# Designing a nanobody against ribosomal protein eL20

The target is eL20, a protein of the large ribosomal subunit, from a Candidatus Bathyarchaeota archaeon.

Target sequence: METLNVKVFRVAGEVRKPTTKIRFNLRVRSVKAEDAVEQVLSELGGRYKAKRFEIKIERVEEEPQQP

Starting nanobody (VHH): QVQLVESGGGPVEAGGSLRLSCAASGRTAGNANMAWFRQAPGKEREFLSVLFWKINFTSIADSVKGRFTMSRDPAKITVYLQMNGLKPEDTAVYYCAAKGNSAYWNVRDPDDYDDWGQGTQVTVSS

A model of the two together, with the target as the first chain:
């Protein structure tokens, strides 16, 4: 039996458009760091119409659980 | 644990190209997130690129964007660093690194990577 362990990840970086840079620092709930990155990429696509090649990931941090 | 072996370094003329390879092996090799760093004499290790393996997504440092490209071959559990337009300033030992399962991961911080290759020397002549 495998127990799902949902964590909070903070994913930070920039959306690099030809004329501007948009910094982001998003918290997402996910089981693994890679899945958190995927969720953030999807969110940025919806929010900024950002293509994956326009997105730069600088940090992926698992936050401590809050009481 | 992931064991990493770099290859493909060597001398190259300025303006030339090289492709570095990093073959991964070990119990968790096929799932490791991987990065390239380099270290010039007397300097600290510099982040170049990271690949998020599961989703095949790469992020690359501004200093080499447009010249360096990271890619993978999942059949060989290998990542590559294609380096074009090489300059004497690119002379360094190039390292491959793999991320473990720790809670914090600044992709640019060498201390956050668990496994390292021995490095491969790249020497760019003018």
């Amino acid at each position: 039996m495998e127990t799902l362990n949902v964590k909070v990840f903070r994913v930070a970086g920039e959306v690099r458009k030809p004329t501007t840079k948009i910094r982001f620092n998003l918290r997402v709930r996910s089981v693994k760091a890679e899945d958190a990155v995927e969720q953030v990429l999807s969110e940025l696509g919806g929010r900024y119409k950002a293509k994956r090649f326009e997105i730069k990931i600088e940090r992926v941090e698992e936050e401590p659980q809050q009481p | 644990q992931v064991q990493l072996v770099e290859s493909g370094g060597g001398p190259v003329e300025a303006g030339g190209s090289l492709r570095l390879s990093c073959a991964a092996s070990g119990r968790t090799a096929g799932n490791a997130n991987m990065a390239w760093f380099r270290q010039a004499p007397g300097k600290e290790r510099e982040f170049l690129s990271v690949l998020f393996w599961k989703i095949n997504f790469t992020s690359i440092a501004d200093s080499v964007k447009g010249r360096f490209t990271m890619s993978r071959d999942p059949a060989k559990i290998t990542v590559y660093l294609q380096m074009n337009g090489l300059k004497p300033e690119d002379t360094a030992v190039y390292y491959c690194a793999a991320k473990g399962n720790s809670a914090y991961w600044n992709v640019r911080d060498p201390d956050d990577y668990d496994d390292w290759g021995q490095g491969t020397q790249v020497t760019v002549s003018s």

The site pairs a helix, carrying target A33, E34, V37, E38 and L41, with a strand running from target I55 to E62. Residues are numbered sequentially along each chain, not by an antibody scheme. All structures and effects on binding here were computed, and none has been tested experimentally.

## CDR2 and the target strand

Step 1 introduced S59R into CDR2 of the starting nanobody, which had no reliable docking position. The variant underperformed in silico and was discarded. It could not be placed confidently either, so no contact explained the difference.

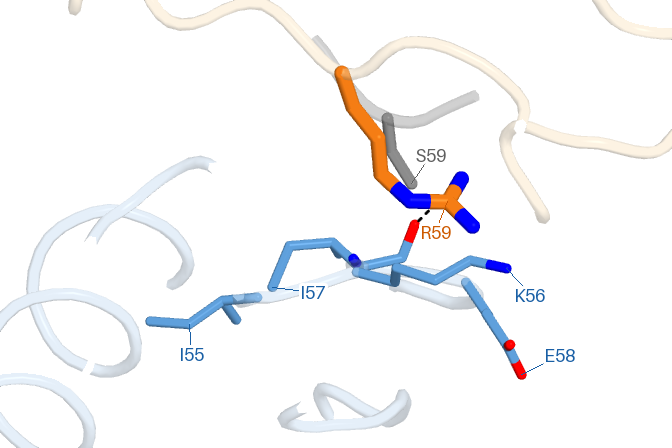
S59R near target I55, K56, I57 and E58, with the old side chain gray, the new one orange and target residues blue. The close-ups each come from a single predicted structure, whose polar contacts are dashed; the text goes by what most predictions agree on, which may be fewer bonds.

Step 2 applied F52W+K54R+F57Y+S59R to the same unplaced CDR2. The set came out ahead in the prediction and became the parent sequence. Binder W52 packed against target V37 and I57, while Y57 rested on target L41 and I57 and hydrogen-bonded to the backbone of target I55 and I57. Binder R54 met target E34 and formed a salt bridge with D35, though close to the positive K32. Binder R59, similarly close to target R16, lay on K56, bonded to the I57 backbone and paired with E58. Aromatic packing combined with polar anchors probably settled the loop, but no single mutation could be credited.

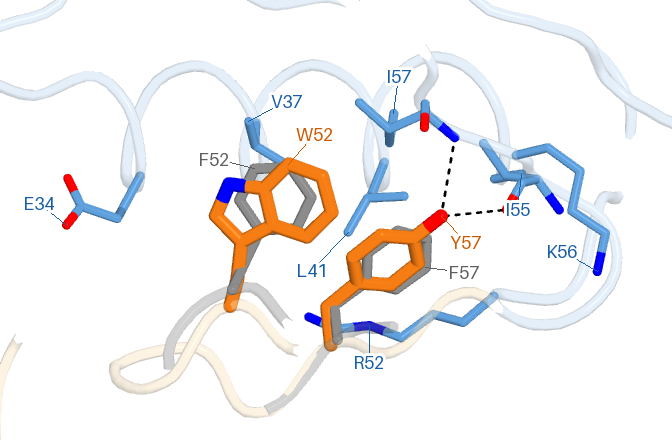
F57Y and F52W among target V37, L41, I55 and I57.

## CDR3 along the strand

Step 3 made N106H, where the asparagine had packed on target R59. The calculation favored it, and it was carried forward. Histidine kept the same partner, its flat ring perhaps offering the arginine a better surface.

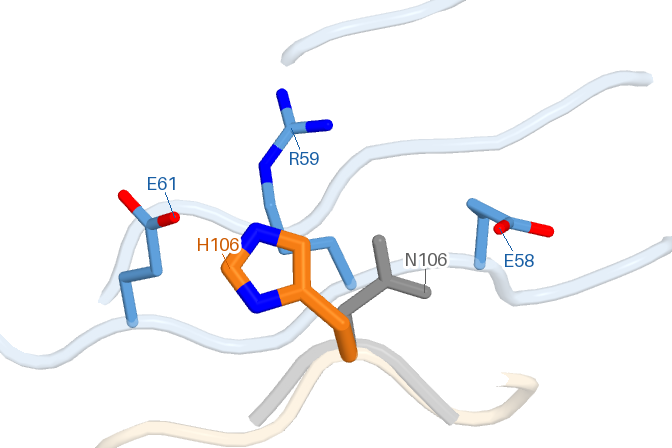
N106H beside target E58, R59 and E61.

In step 4, S102M+R108N replaced a serine that grazed target A33 and V60 and an arginine salt-bridged to target E58. The pair fell far behind in the prediction. Binder M102 reached target E34, but N108 only brushed E58. Binder R59 also lost its bridge to E58, and binder I55 and Y57 lost packing on target E38 and R52, respectively. Leaving E58 without its positive partners was a plausible cause.

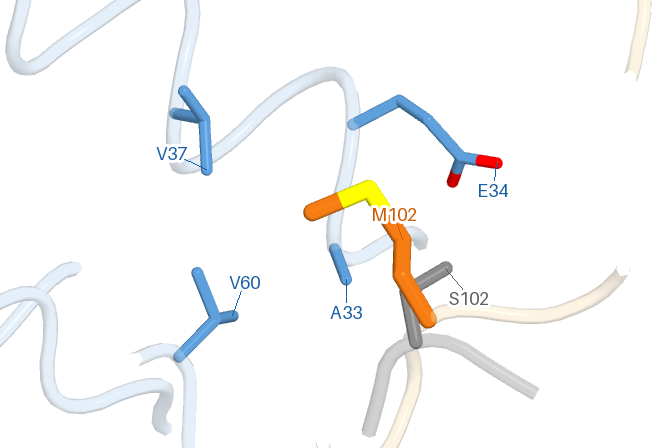
S102M near target A33, E34, V37 and V60.

## Between helix and strand, and the CDR3 contacts

Step 5 tested Y57F. The tyrosine had packed on target L41, R52 and I57 while bonding to the strand backbone. This mutation was strongly disfavored by the calculation, and no dependable pose remained. Since phenylalanine lacks only the hydroxyl, that group's hydrogen bonding likely held the loop in place.

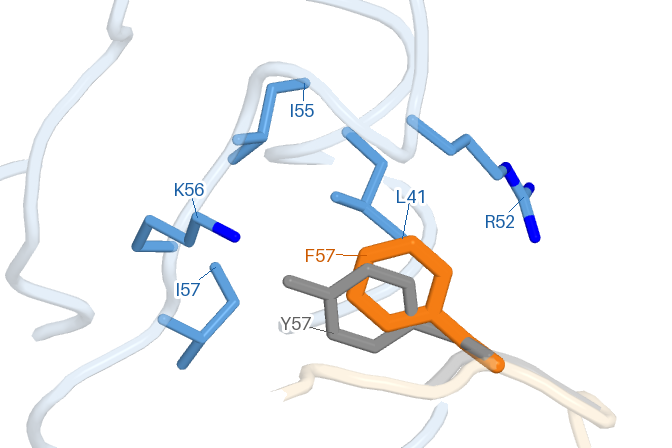
Y57F, overlaid on the earlier pose, with target L41, R52, I55 and I57.

Step 6, Y57T+S102D, changed the same tyrosine and the serine skimming target A33 and V60. It underperformed badly in silico, with no clear placement. Threonine has a hydroxyl but is probably too short to stand in for tyrosine, and aspartate added negative charge near an acidic surface.

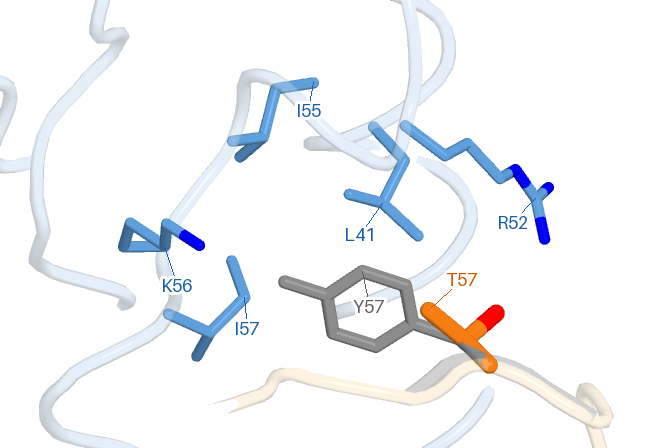
Y57T, superposed on the earlier pose, near target L41, I55 and I57.

Step 7 combined S102K, at that lightly contacting serine, with V107Q, whose valine had packed on target E58 and paired with it backbone to backbone. The variant came out far behind in the prediction and could not be docked reliably. Glutamine may support strand pairing less well than β-branched valine, though the lysine could equally have been responsible.

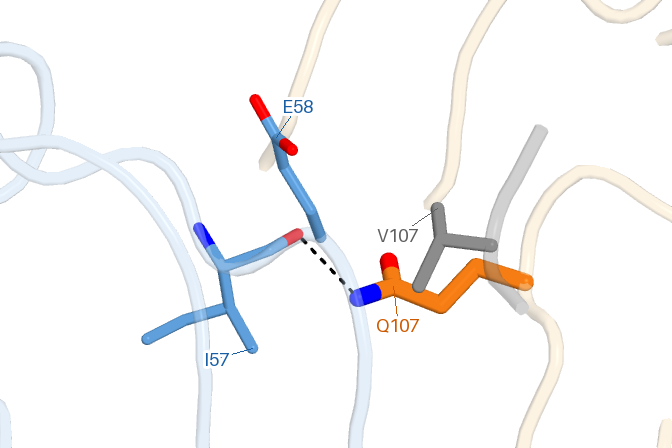
V107Q beside target I57 and E58.

Step 8 made Y57V+S102N+Y104A+R108V. Binder S102 and Y104 had made only glancing contacts, whereas Y57 bonded to the target strand and R108 paired with target E58. The calculation heavily disfavored the set, and its pose was uncertain. Valines could replace neither polar interaction, which probably accounted for much of the loss.

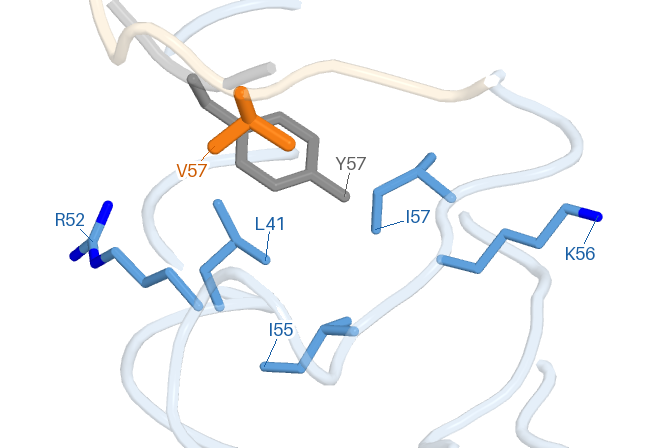
Y57V among target L41, R52, I55 and I57.

## The helix face and neighboring loop positions

Step 9 tried I55L, where the binder's isoleucine had lain against target V37 and E38. Leucine outperformed it in silico and joined the parent sequence. It kept both contacts and gained a backbone hydrogen bond to target R52, while binder R54 gained packing and a salt bridge with target E34. Moving the branch point outward may have let the loop sit better against the helix.

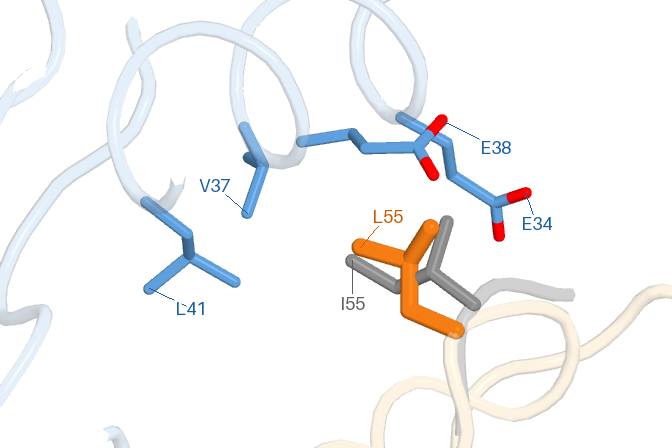
I55L beside target E34, V37, E38 and L41.

Step 10 was Y57R+R59G+Y104W+R108L. It replaced the strand-bonding tyrosine, both arginines paired with target E58, and Y104, which now packed on target E61 and bonded to the E62 backbone. The prediction put it far behind, without a trustworthy pose. Removing several polar anchors at once was the likely reason.

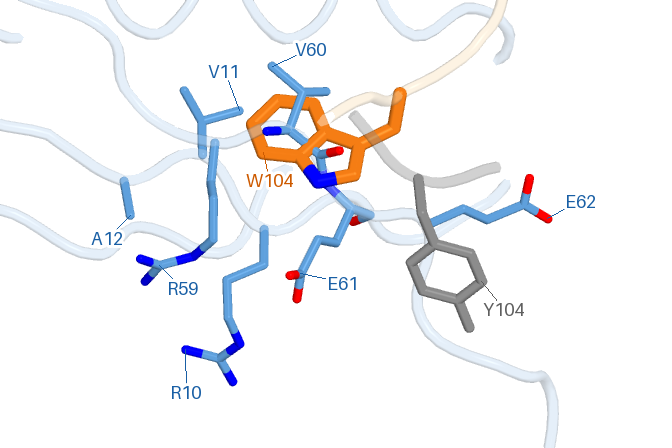
Y104W, overlaid on the earlier pose, near target R59, V60, E61 and E62.

In step 11, N33Y+R54K+R59P+V107L altered a CDR1 residue grazing target E34, the arginine bridging target E34 and D35, and two contacts with target E58. The variant underperformed sharply in silico and had no convincing placement. Lysine preserved the charge, but proline removed a salt-bridging side chain and may have distorted CDR2.

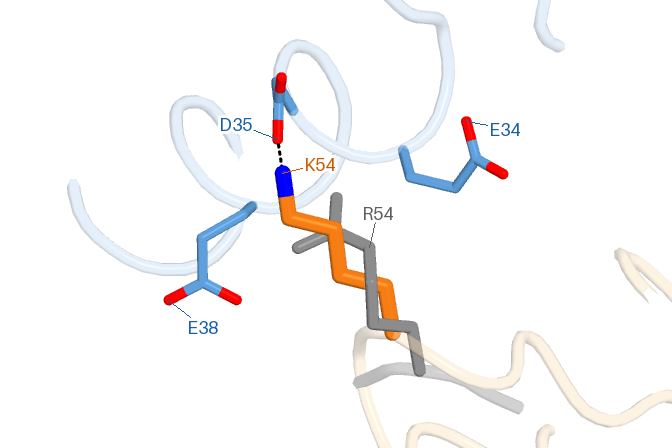
R54K near target E34, D35 and E38.

Step 12 made W52F+R54K+Y57I+W105Y. Binder W52 had covered target V37 and I57, R54 and Y57 had tied CDR2 to helix and strand, and W105 had paired backbones with target V60. The set was strongly disfavored by the calculation, leaving the pose unresolved. Smaller side chains at 52 and 57 probably covered less of the hydrophobic patch, and isoleucine offered no hydroxyl.

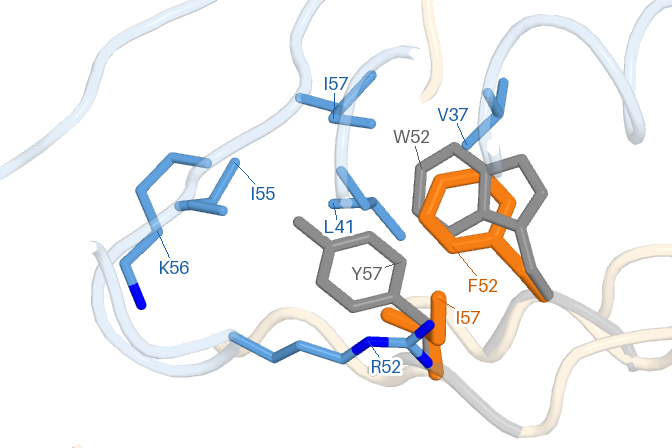
Y57I and W52F, superposed on the earlier pose, with target V37, L41 and I57.

Step 13, R54K+L55V+Y57L+H106K, changed three CDR2 residues that contacted the helix, plus the histidine lying on target R59 and by now bonding to E61. It came out well behind in the prediction, with no reliable pose. Losing the tyrosine may have been enough, and lysine at 106 could also have been repelled by target R59.

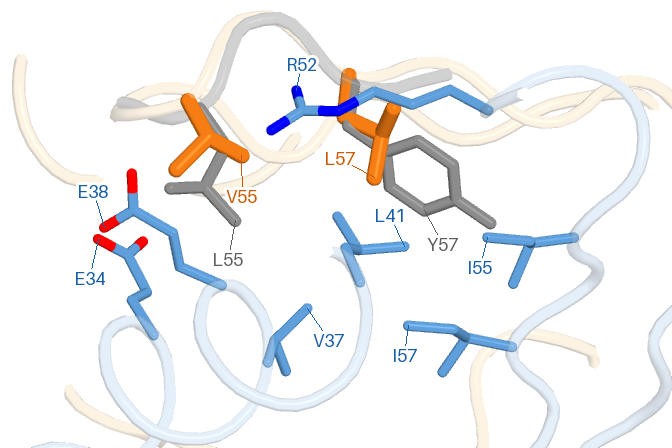
Y57L and L55V, overlaid on the earlier pose, near target V37, E38, L41 and I57.

Step 14 applied L55I+R59S+H106D+V107F to the leucine on target V37 and E38 and to three residues along target E58 and R59. The calculation disfavored it by a wide margin and found no firm placement. It undid the leucine gain and removed a partner of target E58, while aspartate may have clashed with the nearby glutamates.

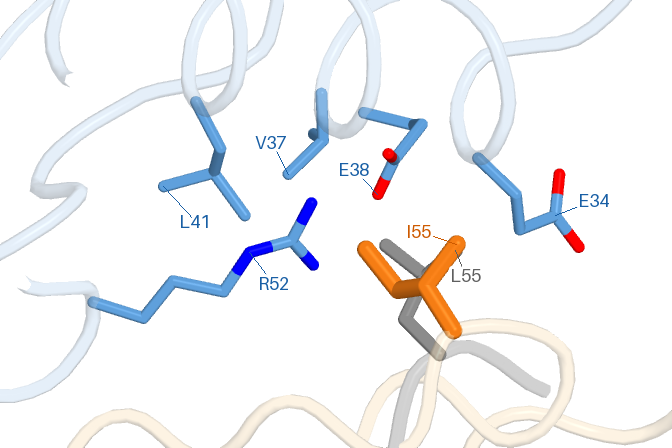
L55I among target E34, V37, E38 and L41.

Step 15 introduced R54K+Y57P+Y104W+V107F, at residues touching target E34, I57, E61 and E58, respectively. This variant greatly underperformed in silico, and its position was unclear. Proline could supply neither tyrosine's aromatic ring nor its hydroxyl, a likely cause whatever the bulkier CDR3 residues did.

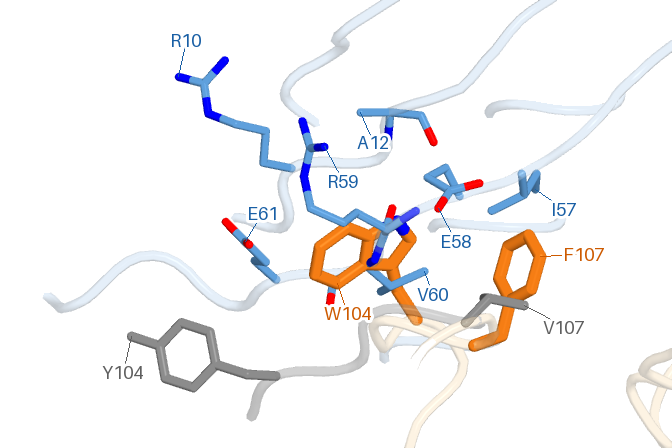
Y104W and V107F, superposed on the earlier pose, along target I57 to E61.

Step 16 made W52F+L55Q+Y57W+R59S, spanning the CDR2 residues on target V37, L41, I57 and E58. It landed far behind in the prediction and lacked a credible pose. Glutamine put a polar group at a hydrophobic contact, and tryptophan probably could not reproduce tyrosine's bonding geometry, though neither effect was isolated.

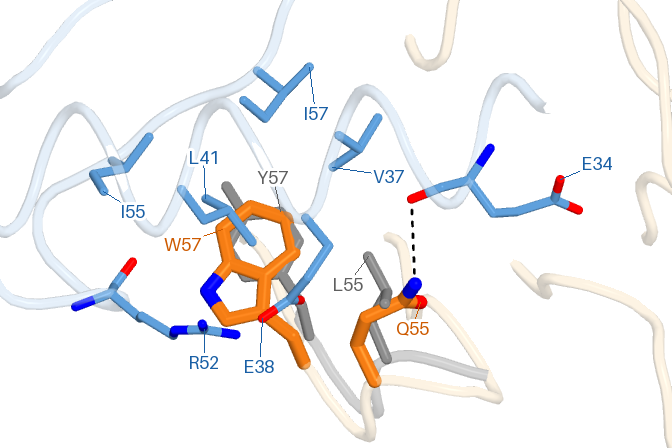
Y57W and L55Q near target V37, E38, L41 and I57.

## The acidic strand end and the helix contact

Step 17, G100R+Y104S, replaced a glycine with no lasting target contact and the tyrosine touching target E61 and E62. The pair was favored by the calculation and became the parent sequence. Binder R100 made no lasting contact either, S104 only skimmed target V60 and E61, and binder H106 lost its bond to target E61. The contacts did not explain the gain; a change in loop shape or overall charge was possible.

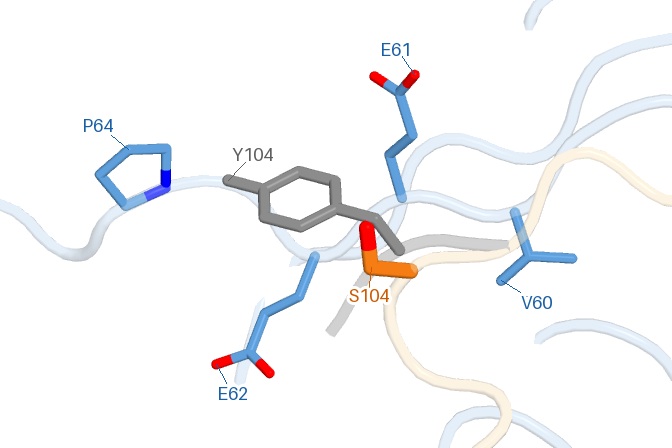
Y104S near target V60, E61, E62 and P64.

Step 18 tested L55A, shortening the leucine that packed on target V37 and E38. Alanine underperformed severely in silico, and the complex lost its defined pose. A methyl group was probably too small to maintain the helix contact.

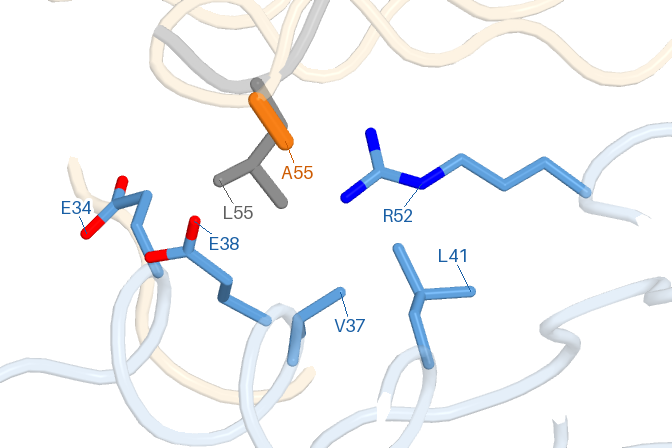
L55A, overlaid on the earlier pose, beside target V37, E38 and L41.

Step 19 combined L55V, at that same leucine, with W105Y+H106E+V107S in the CDR3 segment running along target E58 to V60. The variant came out far behind in the prediction and could not be placed with confidence. Valine's shorter reach, a glutamate near the acidic strand and serine's weaker strand preference may all have contributed.

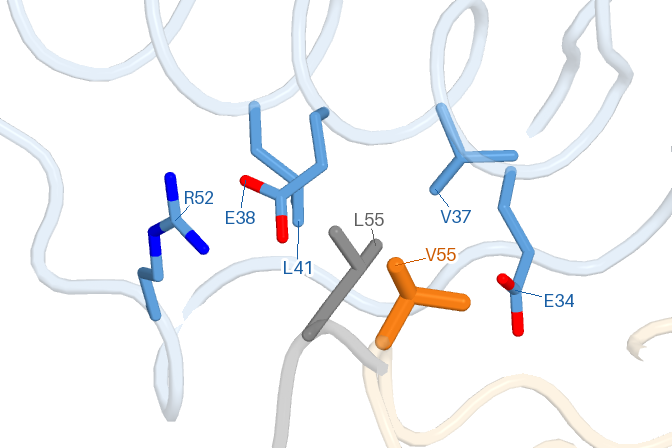
L55V near target E34, V37, E38 and L41.

## What the target wants from a binder

The best design came from step 17 and carried F52W+K54R+I55L+F57Y+S59R+G100R+Y104S+N106H. It far outperformed the starting nanobody in silico, although its predicted interface was only moderately confident.

Final sequence: QVQLVESGGGPVEAGGSLRLSCAASGRTAGNANMAWFRQAPGKEREFLSVLWWRLNYTRIADSVKGRFTMSRDPAKITVYLQMNGLKPEDTAVYYCAAKRNSASWHVRDPDDYDDWGQGTQVTVSS

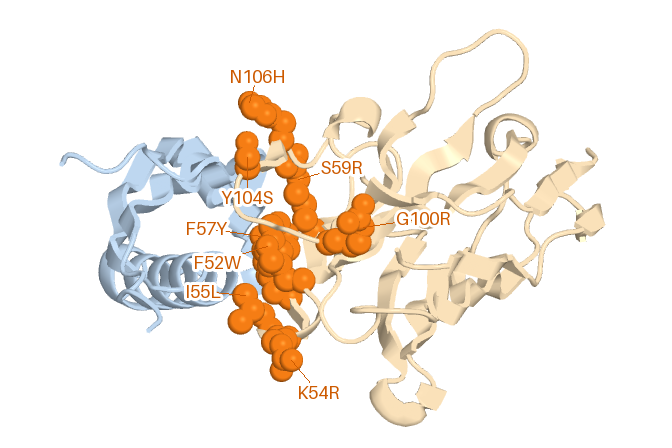
The final complex, with the target pale blue, the binder pale orange and side chains that differ from the start as orange spheres.

The predictions favor covering the hydrophobic patch of target V37, L41 and I57 with CDR2 residues W52, L55 and Y57. Single mutations gave the clearest guidance: binder position 57 favored tyrosine, apparently for a hydroxyl that reaches the strand backbone, and position 55 favored leucine over isoleucine or alanine.

Along the strand, the predictions favor a CDR3 that pairs backbone to backbone, with binder A103, W105 and V107 opposite target E62, V60 and E58. They also favor histidine at binder 106 against target R59 and, on evidence from combined mutations, arginines at binder 59 and 108 around target E58. Framework D62 added a salt bridge to target R16, while framework K65 sat near the like-charged target K56. Binder R54, R100 and S104 were not among the final design's main contacts, so their roles remained uncertain.

The calculations argue against removing the hydroxyl at binder 57, shrinking the side chain at 55, or stripping target E58 of its positive partners.